# Minibinder mutations against UPF0237 protein DEQ85_05000

The target is UPF0237 protein DEQ85_05000 from Bacillota.

Target sequence: MKAIVTIVGKDQVGIIANVCSQLAACNINILEISQKIMDGFFTMMLVTDLSGCKQPLDEVSELLKTCAEGKTLSIRIQREDMFDAMYKL

Starting binder sequence: SMSLKEFLEFFLERIDFFEDDLAENIGFTADELRRILLRLYNEKDEDEDSERELYRFLISIFLAMVGEEEFLEFFESQ

Predicted complex (target, then binder):
Amino acid sequence: MKAIVTIVGKDQVGIIANVCSQLAACNINILEISQKIMDGFFTMMLVTDLSGCKQPLDEVSELLKTCAEGKTLSIRIQREDMFDAMYKL
Amino acid sequence: SMSLKEFLEFFLERIDFFEDDLAENIGFTADELRRILLRLYNEKDEDEDSERELYRFLISIFLAMVGEEEFLEFFESQ
């Protein structure tokens, strides 16, 4: 199963390292990384492989949200097919 | 389903409705985000991969504004 981790908000020191550490702790492999930074606005997408992950997606989502606590950041994880369904013609 | 330009226009028309959520969740005003989105669109490469990537970024930002439940309800009404 592939999922996309999305990080949106103010550019802040250490957020990428924290998110990647949580993904590694869950045995989640990162397949692709895309990011844009503009005038302090930070957005990043991580395409991930959850095939080795024992935690359900809801638990992973809560763990990732702890990385954003007290910060002006939104961190979410959704199945990749949600993104694909929206761009289809 | 929507083209990149159609989704961008839809997004920009609604951005003011989410001003308080933008400030709280991601720390930007609607005017700041509007400028950022237009710049991203104007500076993108014109190939299919670059358009798909920007579309995914727009989805990511819209999810940050409204959350998954409201986002899915919106797309089901299209």

All structures and binding changes described here are computational predictions, not laboratory measurements.

## Round 1: Ile36→Phe

Ile36→Phe, in the binder's second helix, leaves predicted binding about the same, so the starting design remains the parent. Isoleucine rests against target Phe41, and the larger ring also reaches target Met38 and Thr43. There seems to be room for bulk here, but no reward for it.

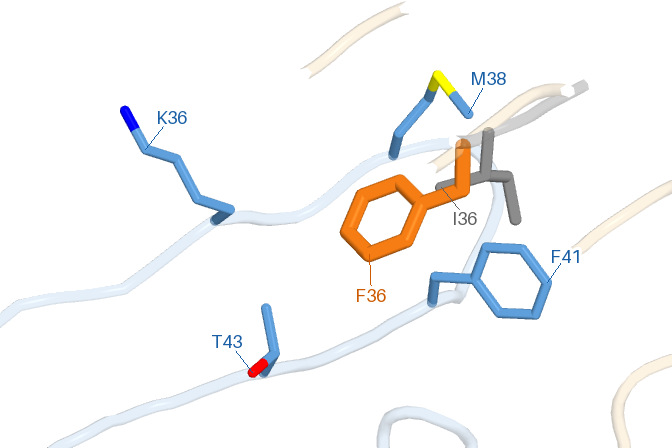
Ile36→Phe beside target Lys36, Met38, Phe41 and Thr43, with the old side chain gray, the new one orange and target residues blue. Throughout, dashed lines are the polar contacts of just the one model drawn; the text follows the consensus of the predictions, so the two can differ.

## Round 2: Ile61→Glu

In the third helix, Ile61→Glu has no clear predicted effect and is not kept. A hydrophobic contact with target Phe41 gives way to a salt bridge with target Arg76. The pose shifts, and binder Asn25 and Ile26 lose their contacts with target Leu73, Val8 and Gly9. The gains and losses may simply cancel.

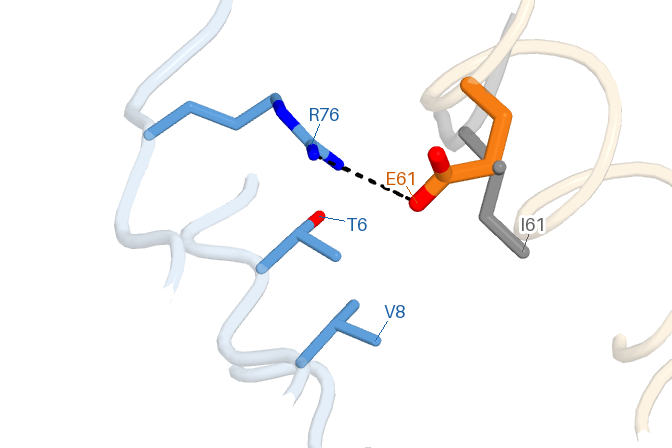
Ile61→Glu near target Thr6, Val8 and Arg76, with the old binder superimposed on the new pose.

## Round 3: Arg39→Val

Arg39→Val, in the second helix, is predicted to weaken binding and is dropped. Both side chains touch target Met38, but only arginine forms a salt bridge with target Asp39. Losing that charge pair is the likely cost.

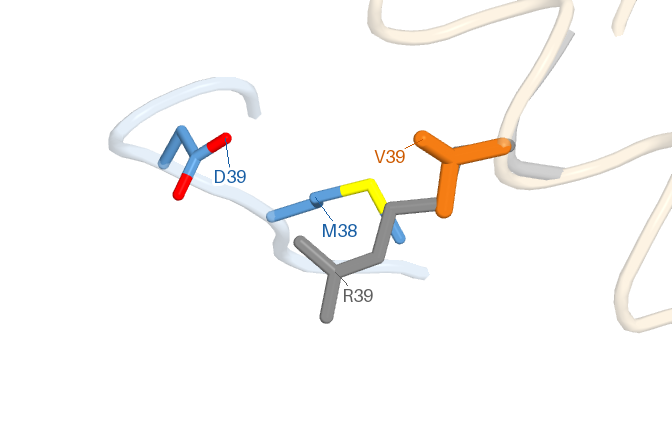
Arg39→Val beside target Met38 and Asp39.

## Round 4: Ile26→Val

The predicted effect of Ile26→Val, in the first helix, is negative, and the parent stands. Valine keeps isoleucine's contacts with target Val8 and Gly9 and adds a backbone hydrogen bond to target Lys10. These contacts do not explain the decline.

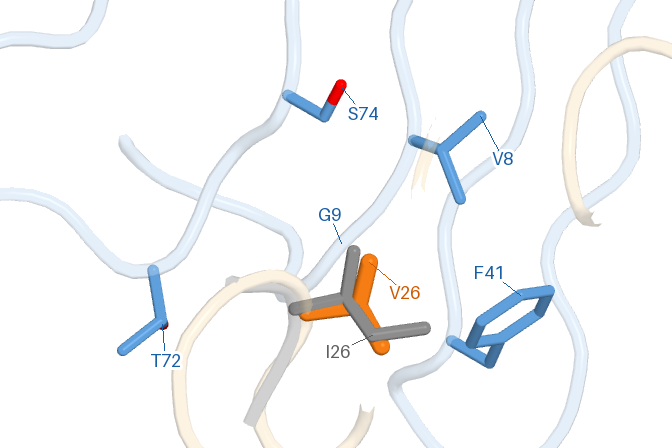
Ile26→Val among target Val8, Gly9, Phe41, Thr72 and Ser74.

## Round 5: Ile26→Glu

Ile26→Glu is predicted to be roughly neutral and is not adopted. Glutamate leaves target Val8 and Gly9 for a hydrogen bond with target Ser74 and a salt bridge with target Arg76. As the pose shifts, the binder loses its backbone bonds to target Leu73 and Lys10. As in round 2, reaching that arginine appears to trade one set of contacts for another.

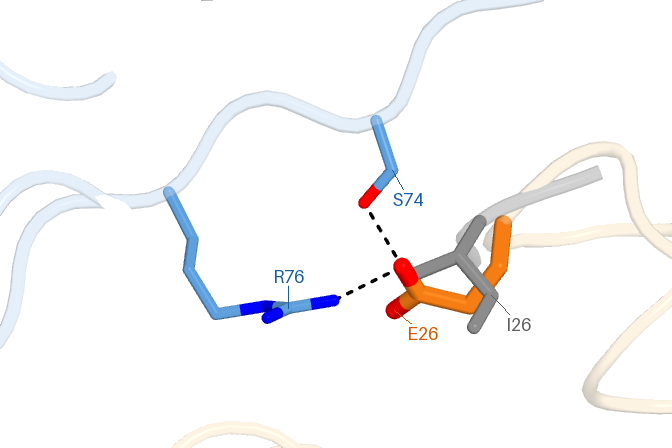
Ile26→Glu beside target Ser74 and Arg76, with the old binder superimposed on the new pose.

## Round 6: Tyr55→Phe

Tyr55→Phe, in the third helix, is predicted to strengthen binding, and this design becomes the parent. The ring still lies against Met86 and Tyr87 near the target's C-terminus, while the hydroxyl and its hydrogen bond to the target Met86 backbone are gone. A partly buried hydroxyl must make up for the water it sheds, and this one may not, leaving a plain ring better suited to the site.

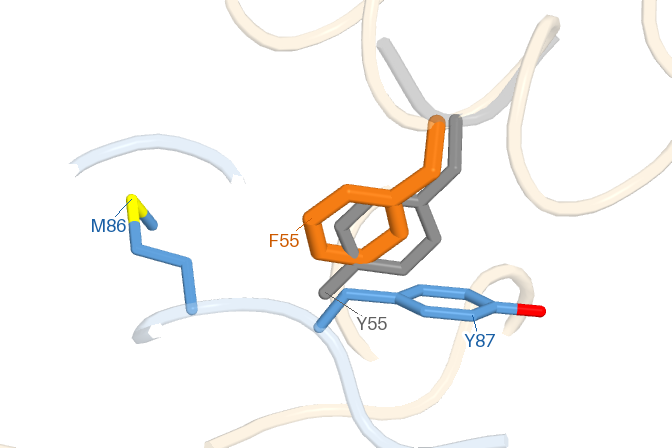
Tyr55→Phe beside target Met86 and Tyr87.

## Round 7: Glu6→Gln and Ile59→Arg

Together, Glu6→Gln and Ile59→Arg have a strongly negative predicted effect and are discarded. Binder position 6, in the first helix, loses only a marginal contact with target Lys88. In the third helix, Ile59 lies against target Phe83 and Met86, whereas arginine exchanges Phe83 for Tyr87. Binder Met2 also loses its backbone bonds to target Met86 and Lys88. A charge on this hydrophobic patch plausibly unsettles the target's tail, although neither mutation is tested alone.

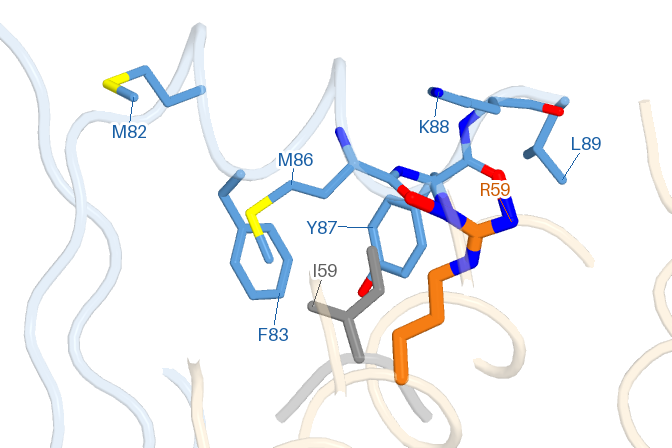
Ile59→Arg near target Met82, Phe83, Met86, Tyr87, Lys88 and Leu89.

## Round 8: Ile36→Leu and Leu40→Ile

Ile36→Leu with Leu40→Ile, both in the second helix, is predicted to weaken binding greatly, so the parent is retained. Binder Leu36 keeps target Phe41 and adds Met38. Binder Ile40 keeps target Met38 but loses Lys36, and binder Arg39 slips off target Met38. Both swaps preserve size and hydrophobicity, which suggests that shape matters, without showing at which position.

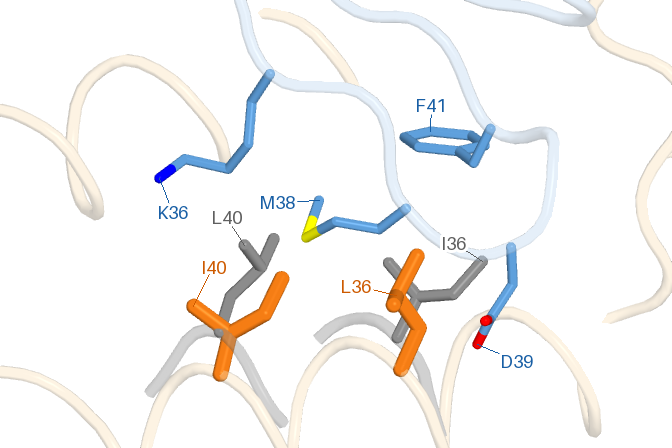
Ile36→Leu and Leu40→Ile beside target Lys36, Met38, Asp39 and Phe41.

## Round 9: Leu40→Lys and Glu51→Ser

Predicted binding falls sharply with Leu40→Lys and Glu51→Ser, and neither is kept. Binder position 51, in the third helix, only grazes target Tyr87 before and after. The new lysine still meets target Met38 but puts a positive charge near target Lys36, and binder Phe57 loses target Ser34 and Gln35. Repulsion is a plausible contributor, though the two mutations are not separated.

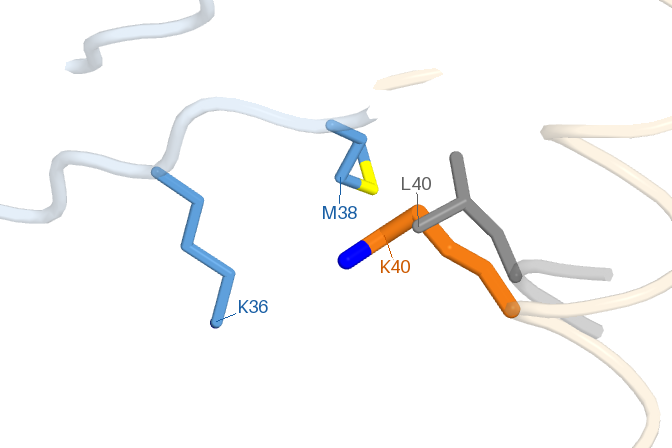
Leu40→Lys beside target Lys36 and Met38.

## Round 10: Arg56→Tyr and Ser60→Leu

The third-helix pair Arg56→Tyr and Ser60→Leu has a large negative predicted effect and is set aside. Tyrosine preserves arginine's contacts with target Ile4, Met45 and Phe83, but replaces salt bridges to target Glu80 and Asp84 with a hydrogen bond to Asp84. Where serine touches target Thr6, leucine also reaches Ile7, Val8 and Arg76. Binder Phe57 meanwhile pulls away from target Ser34, Gln35 and Lys36. Lost charge pairing, crowding against the target's sheet, or both could be responsible.

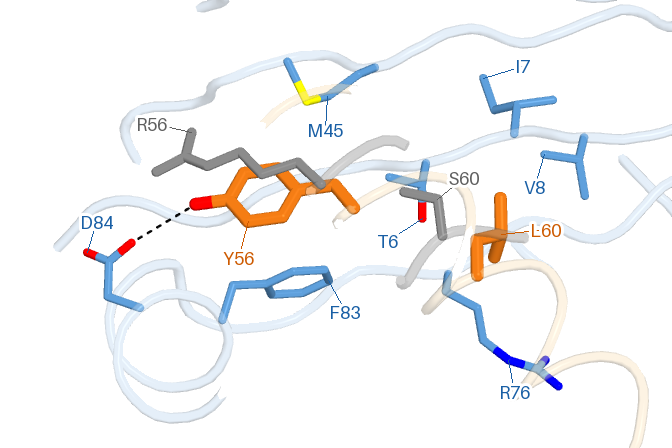
Arg56→Tyr and Ser60→Leu among target Thr6, Ile7, Val8, Met45, Arg76, Phe83 and Asp84.

## Round 11: Leu40→Val

On its own, Leu40→Val is predicted to weaken binding substantially and is rejected. Valine touches target Met38 but falls short of Lys36. Binder Arg39 again loses target Met38, and binder Phe57 loses target Gln35 and Met45. Leucine's reach and uncharged, branched tip seem to support both neighbors, a reading consistent with the isoleucine and lysine designs.

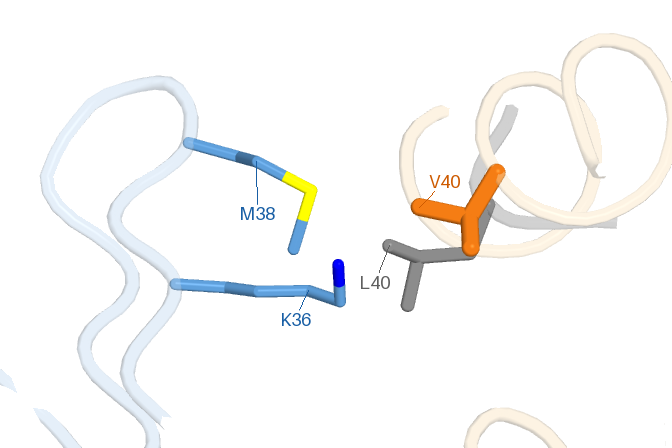
Leu40→Val beside target Lys36 and Met38.

## Round 12: Ser60→Thr and Phe71→Asn

The predicted effect of Ser60→Thr with Phe71→Asn is negative, leaving the parent in place. Threonine touches target Thr6 just as serine does. In the binder's fourth helix, Phe71 covers target Met82 and Met86, while asparagine makes no lasting contact. Uncovering the methionines is the more visible loss, but threonine's extra methyl group could also contribute.

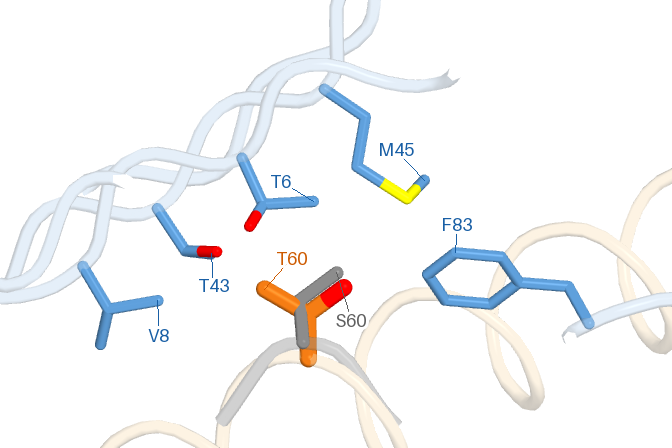
Ser60→Thr near target Thr6, Val8, Thr43, Met45 and Phe83.

## Round 13: Phe75→Leu

Phe75→Leu, also in the fourth helix, is predicted to weaken binding and is not carried forward. Phenylalanine touches target Ala85 and Met86, and leucine touches Met82 and Met86 instead. Both are hydrophobic, so the broad ring may simply fit this target helix better.

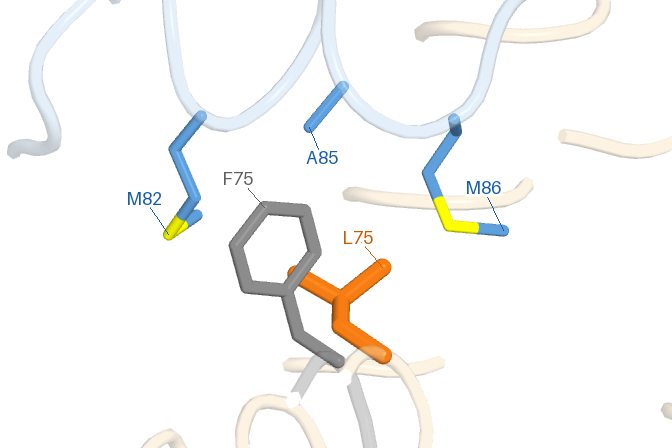
Phe75→Leu beside target Met82, Ala85 and Met86.

## Round 14: Arg52→Ala

For Arg52→Ala, in the third helix, the predicted effect is strongly negative, and arginine stays. Its long side chain lies against target Tyr87, which alanine hardly reaches. Binder Arg56 also loses its salt bridge to target Asp84, suggesting that binder Arg52 helps organize the neighboring charge pairs as well as covering the ring.

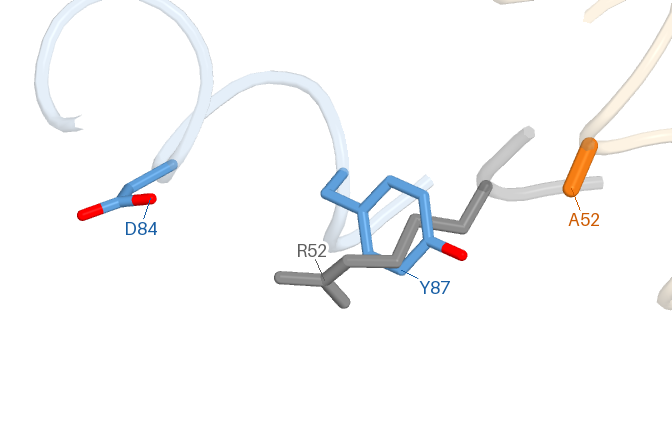
Arg52→Ala beside target Asp84 and Tyr87.

## Round 15: Gly27→Leu and Ala64→Met

Combining Gly27→Leu and Ala64→Met is predicted to weaken binding severely, and both are dropped. In the loop after the first helix, binder Gly27 makes a backbone hydrogen bond to target Lys10, whereas leucine contacts target Thr72 and Leu73. In the third helix, methionine extends alanine's contact with target Val8 to Thr6 and Arg76. Backbone bonds from binder Asn25 to target Leu73 and from binder Met2 to target Met86 disappear. Added bulk at either site may prevent the backbones from approaching closely.

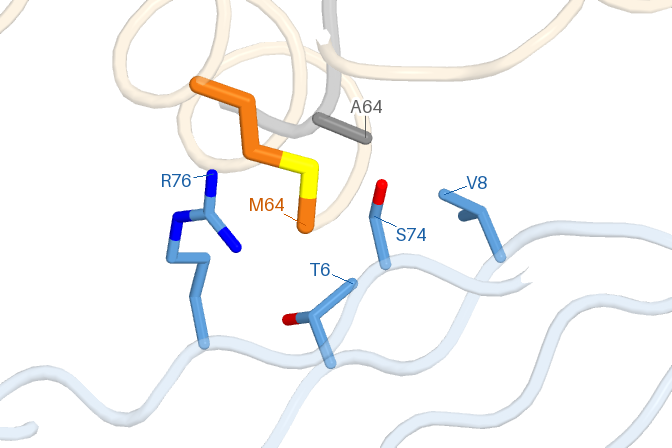
Ala64→Met near target Thr6, Val8, Ser74 and Arg76.

## Round 16: Glu48→Val

Glu48→Val, early in the third helix, makes little predicted difference, and the parent is unchanged. Glutamate rests against target Leu89, while valine only brushes it and target Tyr87. This peripheral contact seems to contribute little.

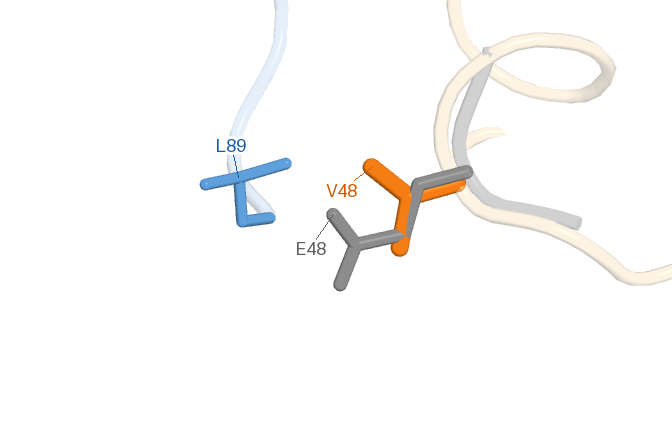
Glu48→Val beside target Leu89.

## Round 17: Ile36→Val and Ser60→Gly

Ile36→Val with Ser60→Gly is predicted to strengthen binding greatly, making this design the new parent. Valine keeps isoleucine's contact with target Phe41. Glycine gives up serine's firmer contact with target Thr6 and only skims Thr6, Val8 and Phe83. Nearby, binder Phe28, Phe57 and Ile61 gain contacts with target Gly9, Met44 and Val8, respectively. Smaller residues may let the helices settle closer to the sheet, but neither mutation can be credited alone.

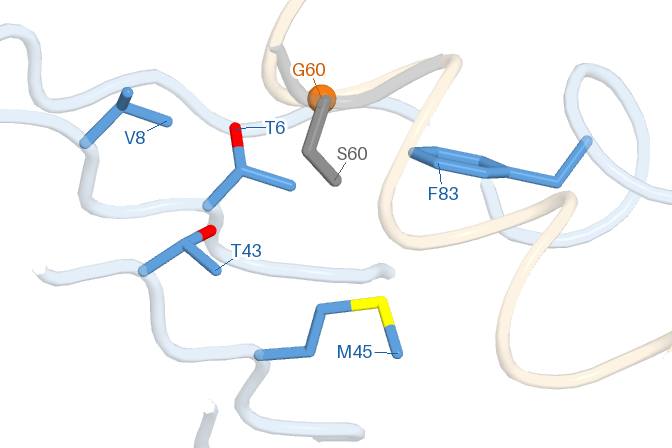
Ser60→Gly near target Thr6, Val8, Thr43, Met45 and Phe83.

## The resulting design

The best design overall carries Tyr55→Phe, Ile36→Val and Ser60→Gly. It is predicted to bind far more strongly than the starting design, and its interface is modelled with confidence.

Final binder sequence: SMSLKEFLEFFLERIDFFEDDLAENIGFTADELRRVLLRLYNEKDEDEDSERELFRFLIGIFLAMVGEEEFLEFFESQ

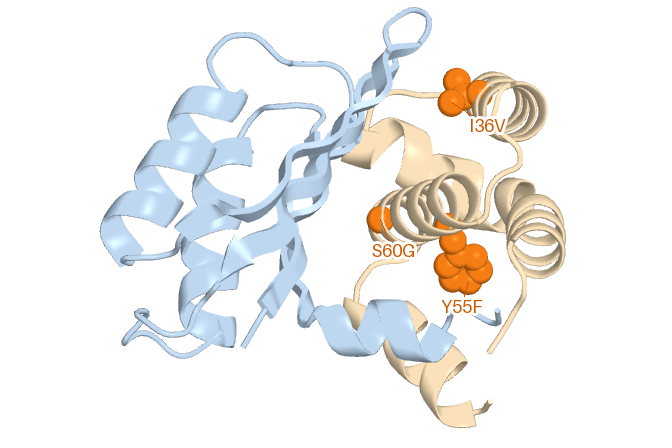
The final complex, with the target pale blue, the binder pale orange and side chains that differ from the start shown as orange spheres.

## What the target wants from a binder

Against the target's C-terminal helix and tail, the predictions favor hydrophobic cover. Phenylalanine is preferred to tyrosine at binder position 55 and to leucine at 75. Binder Ile59 and Phe71 complete the patch around target Met82, Phe83 and Met86, and designs with a charged or polar residue at either site fare worse, though each carries a second mutation.

Against the target's sheet, the predictions favor close fit over added bulk. Binder Leu40 spans target Lys36 and Met38, and Phe57, never mutated, lies across the adjoining strands. Binder Val36 and Gly60 are favored as a pair. Keeping Ile26, Gly27 and Ala64 in the binder preserves the arrangement that makes backbone bonds to target Lys10 and Leu73.

The predictions also favor binder arginines at 39, facing target Asp39, and at 52 and, less certainly, 56, near target Glu80, Asp84 and Tyr87. They argue against shortening those side chains, replacing binder Leu40, putting valine at 26 or enlarging the small residues facing the sheet. Glutamates that reach target Arg76 shift the pose without a predicted gain.